A phenylalanine on a beta strand is the landmark of this site on bacterial 2-C-methyl-D-erythritol 2,4-cyclodiphosphate synthase. The site also offers aliphatic side chains, glutamines and several acidic residues.

Target sequence: MKKIRIGQGFDIHQLAAGRELVIGGVTIPYEKGLLGHSDADVLLHALCDALLGAAALGDIGKHFSDTDARYKDIDSRKLVCKVHRLLAETGYRVVNIDATIIAQAPKMAPHISGMIANIAQDLAMPAGNINIKAKTAEKLGAVGRGEGIVAEVVCLIANSDEGEAQP

Starting minibinder, 66 residues: NPESENEAMIGLLAEAIEYYDERIASFEALAREVDDEDIVAQIRRVIAKMREQRAEAQAELDRRRQ

Co-folded model of the target and the binder:
């Protein structure tokens, strides 16, 4: 029987000087970047949480601890690839992704297609099954003051019940 | 500046908590609309995860305000 499973992920990172801004695997020109142990890619972290949650495998912190030197400064696309392998090993495939980035600045729109391409490649899925939206915080609150960026991801996964043998 | 970075994170955590509250309410409403028991069970699992994440955010917020 084919089962559809829902996953949701949310992440927030503080903006600070002296860091590159990486979102969805895209380096975005800006005067600040996101703080974190890895490259602090808020979108890819939320994506990993959503996928792991959908598969009932916990969260990103359980799999990629902030105290593990292997993940210091790691490119978060590598984390996405590892999560994809975990899903495949557990018998799941990714069906679709709907994501939201909340950032007052910089503008995300010019970079969204690159983010989609990176995620599609890393999850081996059609780009047409990935949607990314960007919204401002209307200059309200900490995000509206440019102090941080939020990402949310909702995903569907499904059993790979076509009887496919996995190599 | 550690103090201004702490104040920024306090604000961001408070916004995250409001976000979780809104999404939990939306998913609870969706669960009442869906007839398929398997899908309702998946929605409730997502709600439970969001409640855990909200609790973690609240605990971190409380620590930073001390």
């Amino acid at each position: 029987m084919k089962k559809i499973r829902i996953g949701q992920g949310f992440d927030i990172h503080q903006l600070a000087a002296g860091r590159e801004l990486v979102i969805g695997g895209v380096t975005i020109p800006y005067e600040k970047g996101l703080l974190g142990h890895s490259d602090a890619d808020v979108l890819l972290h939320a994506l990993c949480d959503a996928l792991l949650g959908a598969a009932a495998l916990g969260d990103i912190g359980k799999h990629f601890s902030d105290t593990d030197a292997r993940y210091k400064d790691i490119d978060s696309r590598k984390l996405v690839c590892k999560v994809h392998r975990l899903l495949a090993e557990t018998g799941y495939r990714v069906v679709n992704i709907d994501a939201t980035i909340i950032a007052q600045a910089p503008k995300m729109a010019p970079h969204i297609s690159g983010m989609i391409a990176n995620i599609a490649q890393d999850l081996a899925m059609p780009a047409g099954n990935i949607n990314i939206k960007a919204k401002t915080a209307e200059k309200l609150g900490a995000v509206g003051r440019g102090e941080g960026i939020v990402a949310e991801v909702v995903c569907l996964i499904a059993n790979s019940d076509e009887g496919e043998a996995q190599p | 500046n550690p103090e201004s970075e702490n104040e920024a994170m306090i604000g961001l955590l408070a916004e995250a908590i409001e976000y979780y509250d809104e999404r939990i309410a939306s998913f609870e409403a969706l669960a009442r609309e869906v007839d398929d028991e398997d899908i309702v069970a998946q929605i409730r699992r997502v709600i439970a995860k969001m409640r855990e994440q909200r609790a973690e955010a609240q605990a971190e917020l409380d620590r930073r305000r001390q």

All structures and binding effects here came from a structure prediction model, and none was measured in a laboratory.

At the start, the binder's first helix laid Ala16, Tyr19 and Tyr20 against that phenylalanine, target Phe10, while its second helix crossed target Arg5, Ile6 and Gln8. Each design was made from the parent sequence, meaning the best one up to that point.

L12T/R45V sharply decreased predicted affinity. Binder Leu12 had nestled among target Ile12, Gln14, Ala142, Glu147 and Gly148, and binder Arg45 had sat near the like charge of target Arg5. The complex could no longer be modelled reliably. A small, polar threonine may have cost more than any relief from repulsion gained.

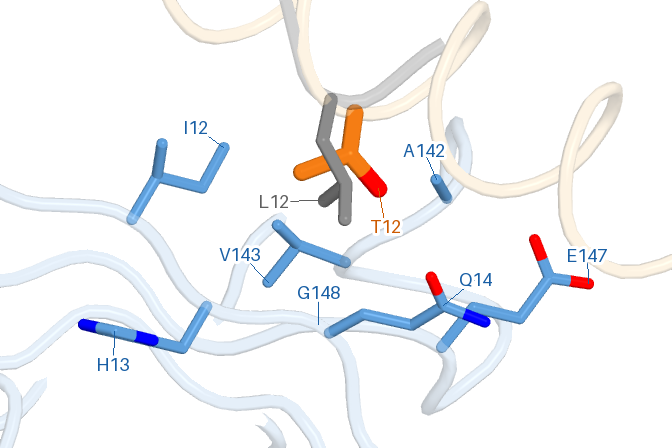
L12T beside target Ile12, Gln14 and Ala142, with the old side chain gray, the new one orange and target residues blue. These views use one predicted model apiece and draw its polar contacts as dashes; the description keeps to bonds found in a majority of the models.

A8Y/A16E/M50H was predicted to be very harmful. Binder Ala8, Ala16 and Met50 had touched target Glu147, Phe10 and Gln8, respectively. No dependable arrangement emerged. A carboxylate against the phenyl ring is one plausible cause, though the mutations were not separated.

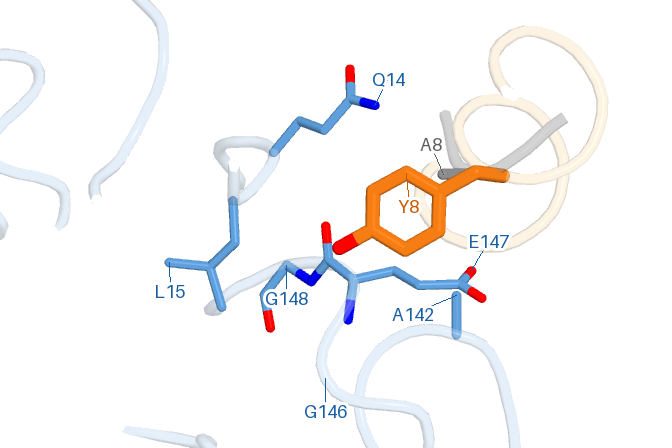
A8Y overlaid on the parent's pose, near target Gln14 and Glu147.

With L12V/E15L/A16Q, predicted affinity decreased. Binder Glu15 had hydrogen-bonded to the backbone of target Ala142 and Val143, which a leucine side chain cannot do. Valine also shortened binder position 12 and glutamine enlarged position 16. The binder's placement became uncertain.

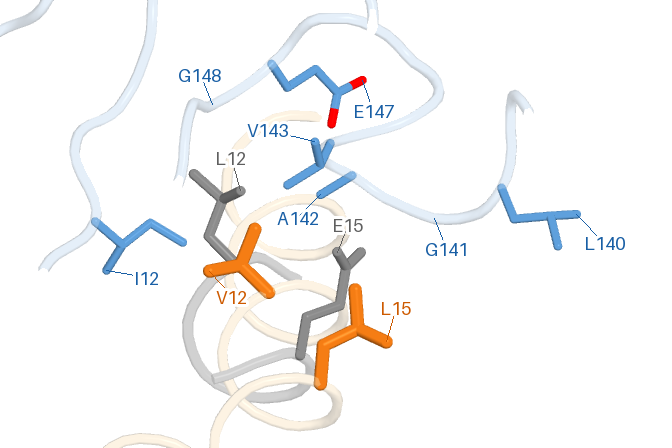
L12V and E15L near target Ile12, Ala142 and Val143.

A16H/Y20W/R23H was also predicted to be harmful. It enlarged two binder residues facing target Phe10 and removed the arginine that had formed a salt bridge with target Glu152. Crowding or the lost charge could explain why no clear binding mode remained.

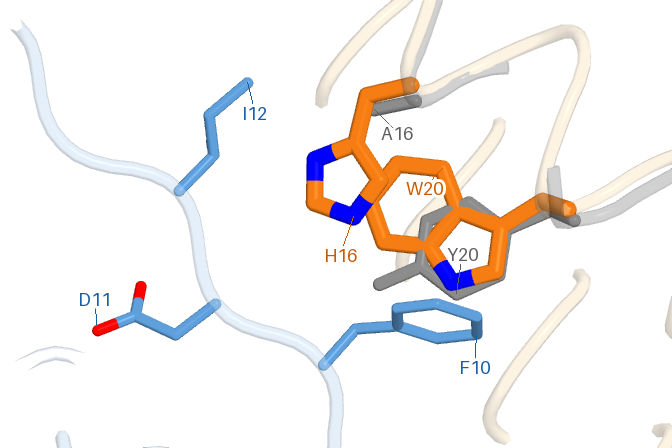
A16H and Y20W around target Phe10.

Y19W/Q42M/Q53M brought a large decrease in predicted affinity. Binder Tyr19 had leaned on target Phe10, Gln42 on target Arg5 and Ile6, and Gln53 had grazed target Gln8 and Asp49. The new complex was too uncertain to show which replacement mattered.

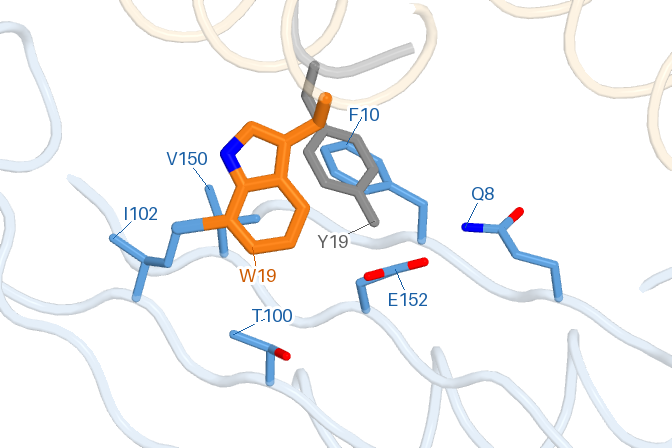
Y19W among target Gln8, Phe10 and Glu152.

V46I increased predicted affinity and entered the parent sequence. Binder Ile46 touched target Ile6 and Gln8, just as valine had. Its extra carbon probably filled the space a little more fully while preserving the branched, nonpolar shape.

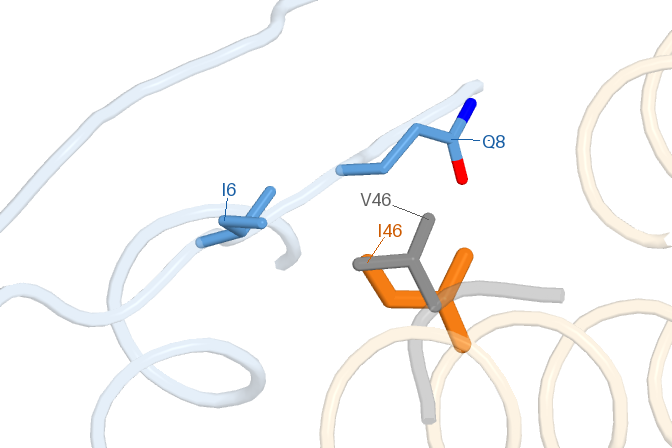
V46I against target Ile6 and Gln8.

Predicted affinity decreased steeply with M9Q/I46R. Binder Met9 had rested on target Gln14, and Ile46 on target Ile6 and Gln8. The model found no convincing fit, perhaps because a long, charged arginine suited the space beside target Ile6 poorly.

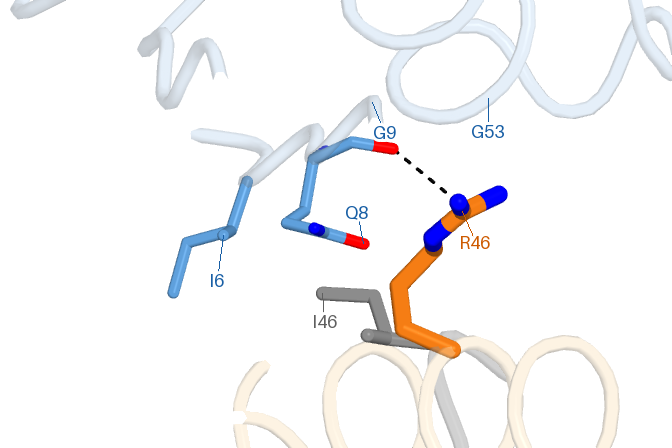
I46R near target Ile6, Gln8 and Gly53.

M9Q alone was predicted to be harmless, with no gain, and was not kept. Binder Gln9 exchanged methionine's packing for a hydrogen bond to target Gln14. This points to I46R as the damaging mutation in the previous design.

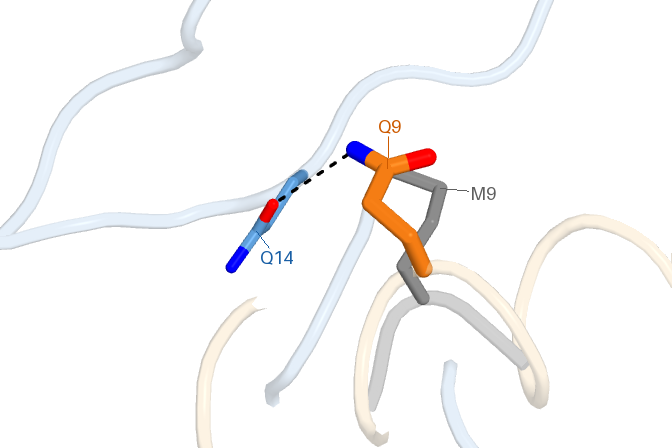
M9Q beside target Gln14.

E15Y/R23N/I43Y was predicted to be helpful, and all three were carried forward. Binder Tyr15 gave up glutamate's hydrogen bond to the target Ala142 backbone and lay against target Phe10, Ile12, Val143 and Val150. Binder Asn23 lost the salt bridge to target Glu152, while binder Tyr43 newly reached target Ile6. The added nonpolar contact seems to have outweighed the polar losses.

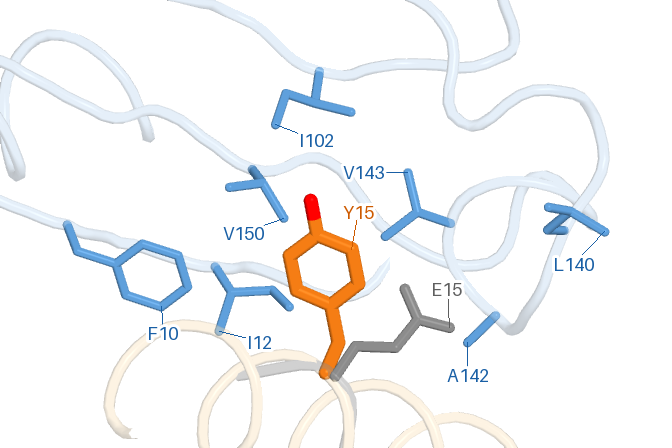
E15Y among target Phe10, Ile12, Val143 and Val150.

L12Y/A16W/Y20W greatly decreased predicted affinity. All three binder positions already touched the target, the first around Ile12 and the others at Phe10. Larger rings there probably held the helix away, and no reliable complex was obtained.

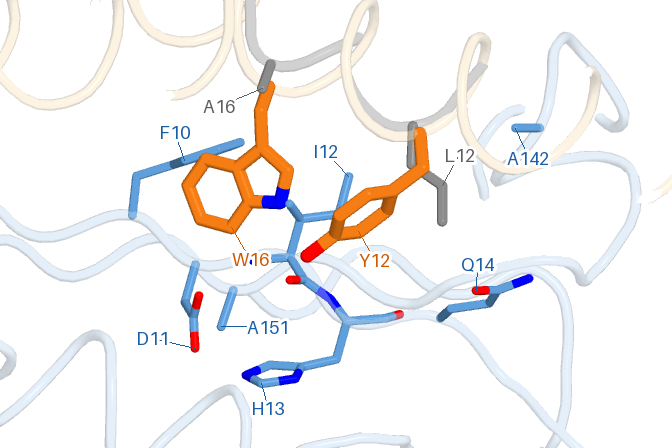
L12Y and A16W overlaid on the parent's pose, near target Phe10, Ile12 and Gln14.

L12I/Y15R/I46T was predicted to be strongly harmful. It reshaped binder Leu12, put a charge where Tyr15 had met the target's hydrophobic patch, and made position 46 polar beside target Ile6. Any of these could have unsettled the binder, whose position was left unclear.

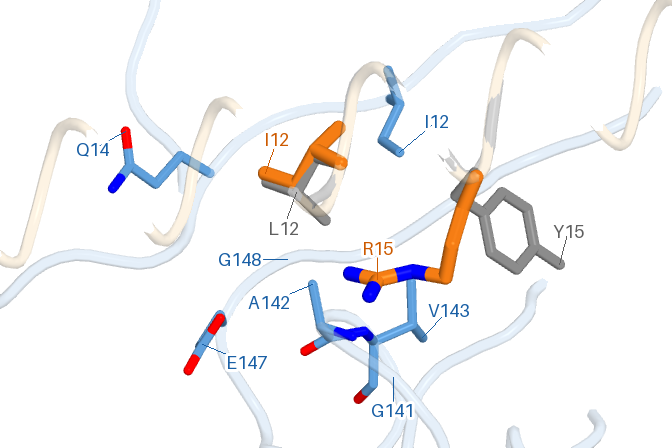
L12I and Y15R superimposed on the parent's pose, near target Ile12, Ala142 and Val143.

A8I/Q42S left predicted affinity essentially unchanged, so the parent sequence stayed. Binder Ile8 touched target Gln14 as well as Glu147. Binder Ser42 kept a hydrogen bond to the backbone of target Ile6 but lost the one to Ile4. Elsewhere, binder Ile39 gained contact with target Ile6 and binder Glu5 lost its backbone bond to target Gln14, so gains and losses may have cancelled.

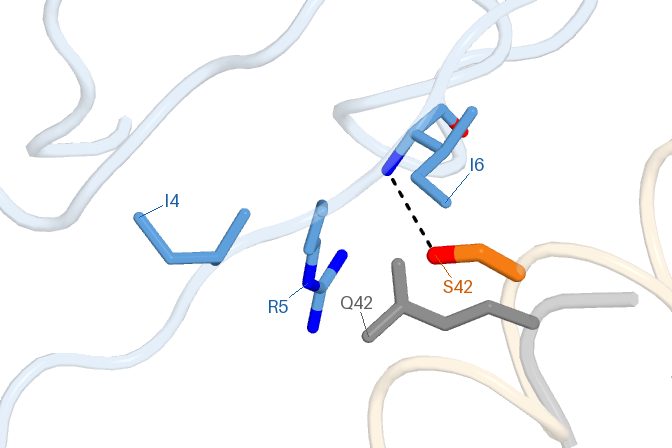
Q42S beside target Ile4, Arg5 and Ile6.

For E5L/M9Y/L12K, predicted affinity decreased sharply. All three original binder residues had contacted target Gln14, and their replacements yielded no trustworthy structure. Burying lysine's charge in the leucine's niche is a likely contributor.

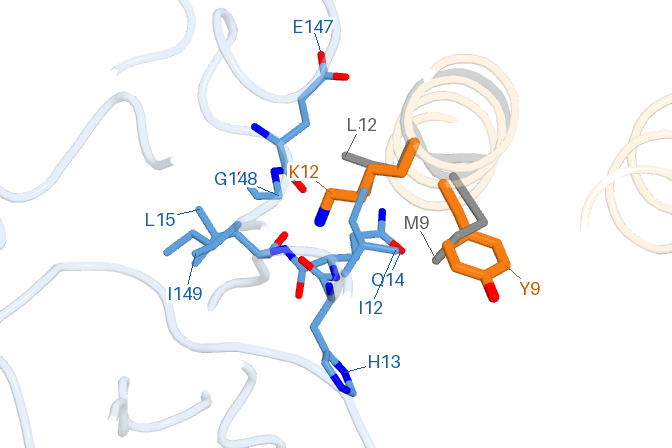
L12K and M9Y overlaid on the parent's pose, near target Ile12, Gln14 and Glu147.

E5L/Y15F/A16K was predicted to be very harmful too. Phenylalanine kept the ring at binder position 15, whereas lysine put length and charge where alanine had met target Phe10. That makes A16K the likelier culprit, although the model gave no firm placement to confirm it.

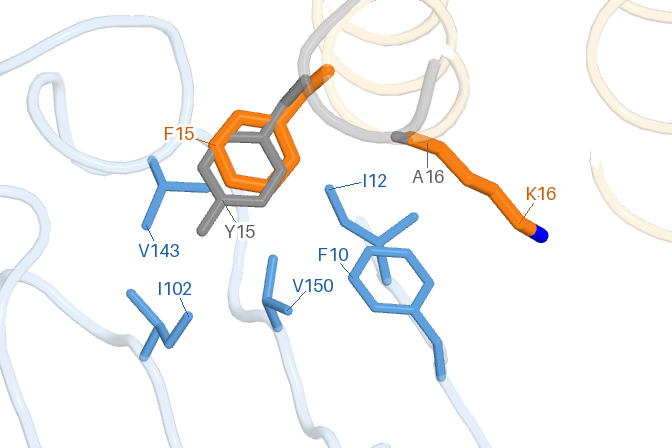
Y15F and A16K near target Phe10, Ile12 and Val150.

E5K/L12I/Y20E decreased predicted affinity by a wide margin. The binder shifted, and its Ile12 reached only target Ile12 and Ala142. Binder Lys5 merely brushed target Gln14, and binder Glu20 set an acid against target Phe10. Binder Tyr15 lost Phe10 and Tyr19 lost its hydrogen bond to target Gln8. New hydrogen bonds from binder Asn23 and Arg45 apparently did not compensate.

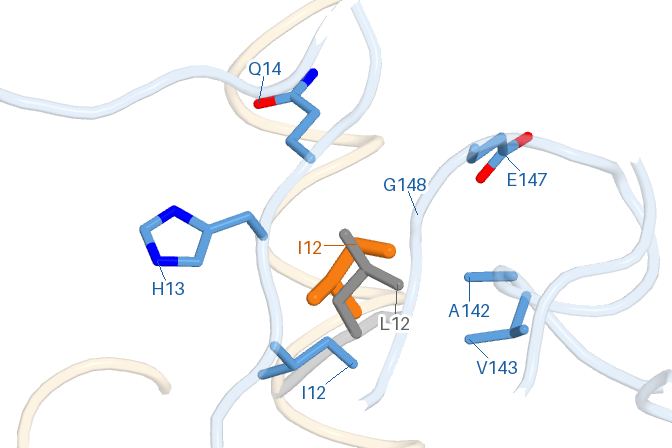
L12I among target Ile12, Gln14 and Ala142.

L12P/K49M was predicted to be severely harmful. Proline tends to break a helix, and here it replaced the well-packed binder Leu12, while methionine removed binder Lys49's salt bridge with target Asp59. Either could explain the lack of a well-defined complex.

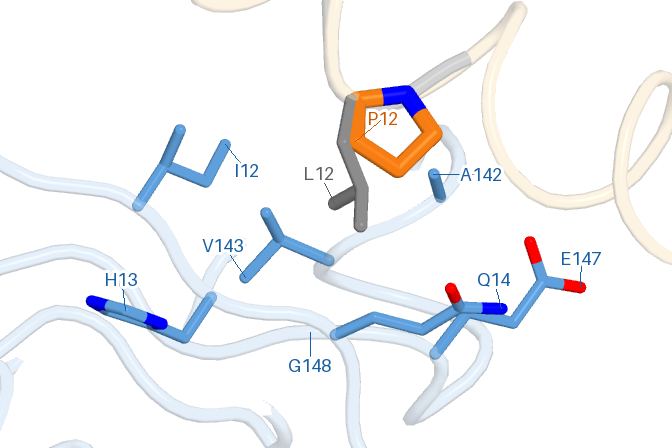
L12P laid onto the parent's pose, near target Ile12, Gln14 and Ala142.

Y19H/I46Y gave a large decrease in predicted affinity. Binder Tyr19 had hydrogen-bonded to target Gln8 while touching Phe10 and Glu152. Histidine may be too short for that, and tyrosine too bulky beside target Ile6, but the new contacts could not be assigned.

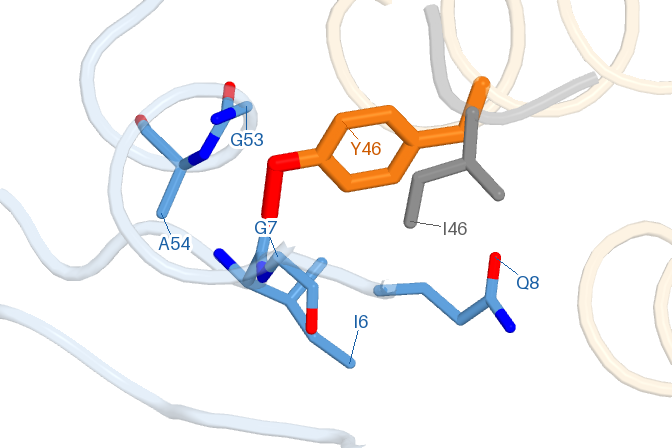
I46Y near target Ile6, Gln8 and Gly53.

M9Q/M50N/Q53R increased predicted affinity and became the parent sequence. Binder Arg53 formed salt bridges with target Asp49 and Asp59, where glutamine had hardly reached Asp49. Binder Asn50 replaced packing against target Gln8 with a hydrogen bond, and binder Asn23 gained one there too, although the binder's Glu5 and Ile46 lost target Gln14 and Ile6, respectively. Binder Gln9 stayed against target Gln14. Since M9Q had been neutral earlier, the other two mutations probably supplied the gain.

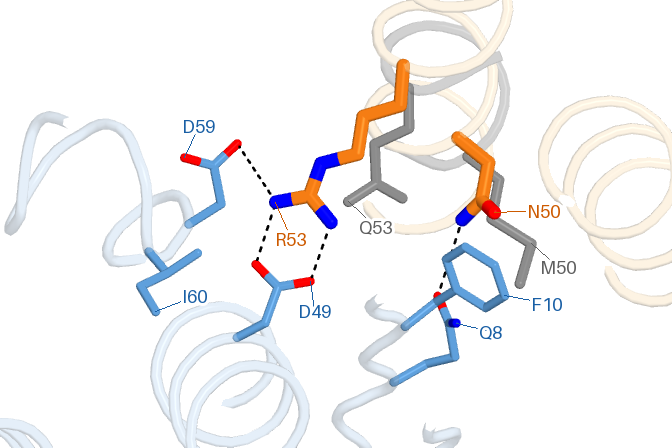
Q53R and M50N near target Gln8, Asp49 and Asp59.

F27Y/E52R was predicted to be helpful and was kept. Binder Glu52 had made no lasting contact, whereas Arg52 paired with target Asp59. Binder Tyr27 only skimmed target Ile6 and Gln8, so the charge reversal is the more plausible cause, though it was never tried alone.

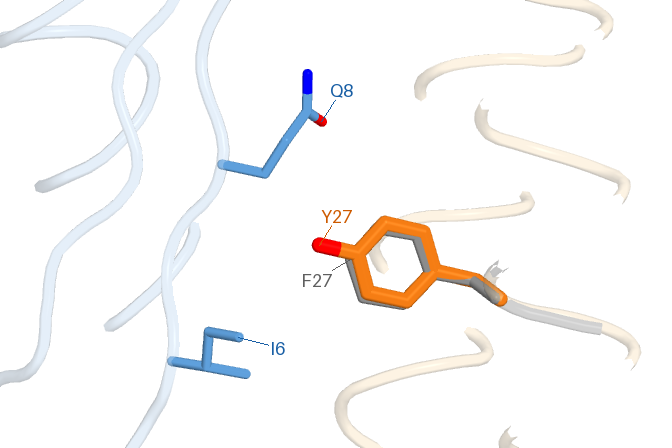
F27Y near target Ile6 and Gln8.

That design was the best overall, with predicted affinity far above the start and a confidently modelled interface. It carried M9Q/E15Y/R23N/F27Y/I43Y/V46I/M50N/E52R/Q53R.

Final sequence: NPESENEAQIGLLAYAIEYYDENIASYEALAREVDDEDIVAQYRRIIAKNRRRRAEAQAELDRRRQ

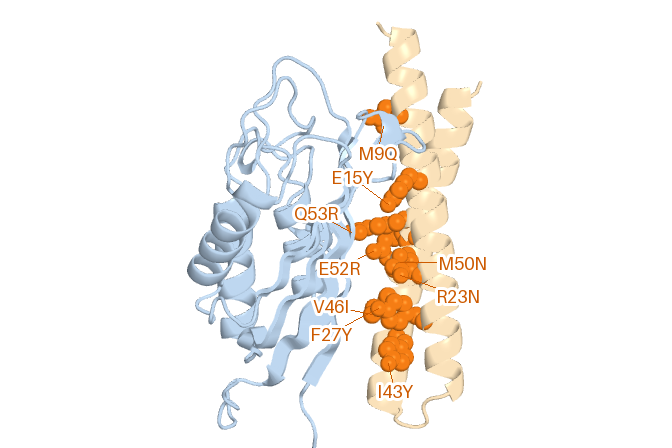
The final complex, with the target pale blue, the binder pale orange and side chains that differ from the start as orange spheres.

On the binder's first helix, the predictions favor a closely fitted hydrophobic face. That means leucine at 12 between target Ile12 and Ala142, tyrosine at 15 against target Phe10, Ile12, Val143 and Val150, and a small alanine at 16 with tyrosines at 19 and 20 around target Phe10. Binder positions 8 and 9 showed some tolerance.

On the second helix, they favor isoleucine at 46, a hydrogen-bonding side chain at 50 for target Gln8, and positive charges at 49, 52 and 53 facing target Asp49 and Asp59. They argue against replacing binder Leu12, enlarging Ala16, putting charge against target Phe10, or placing arginine or tyrosine at binder position 46, though most of these warnings rest on designs with several mutations at once.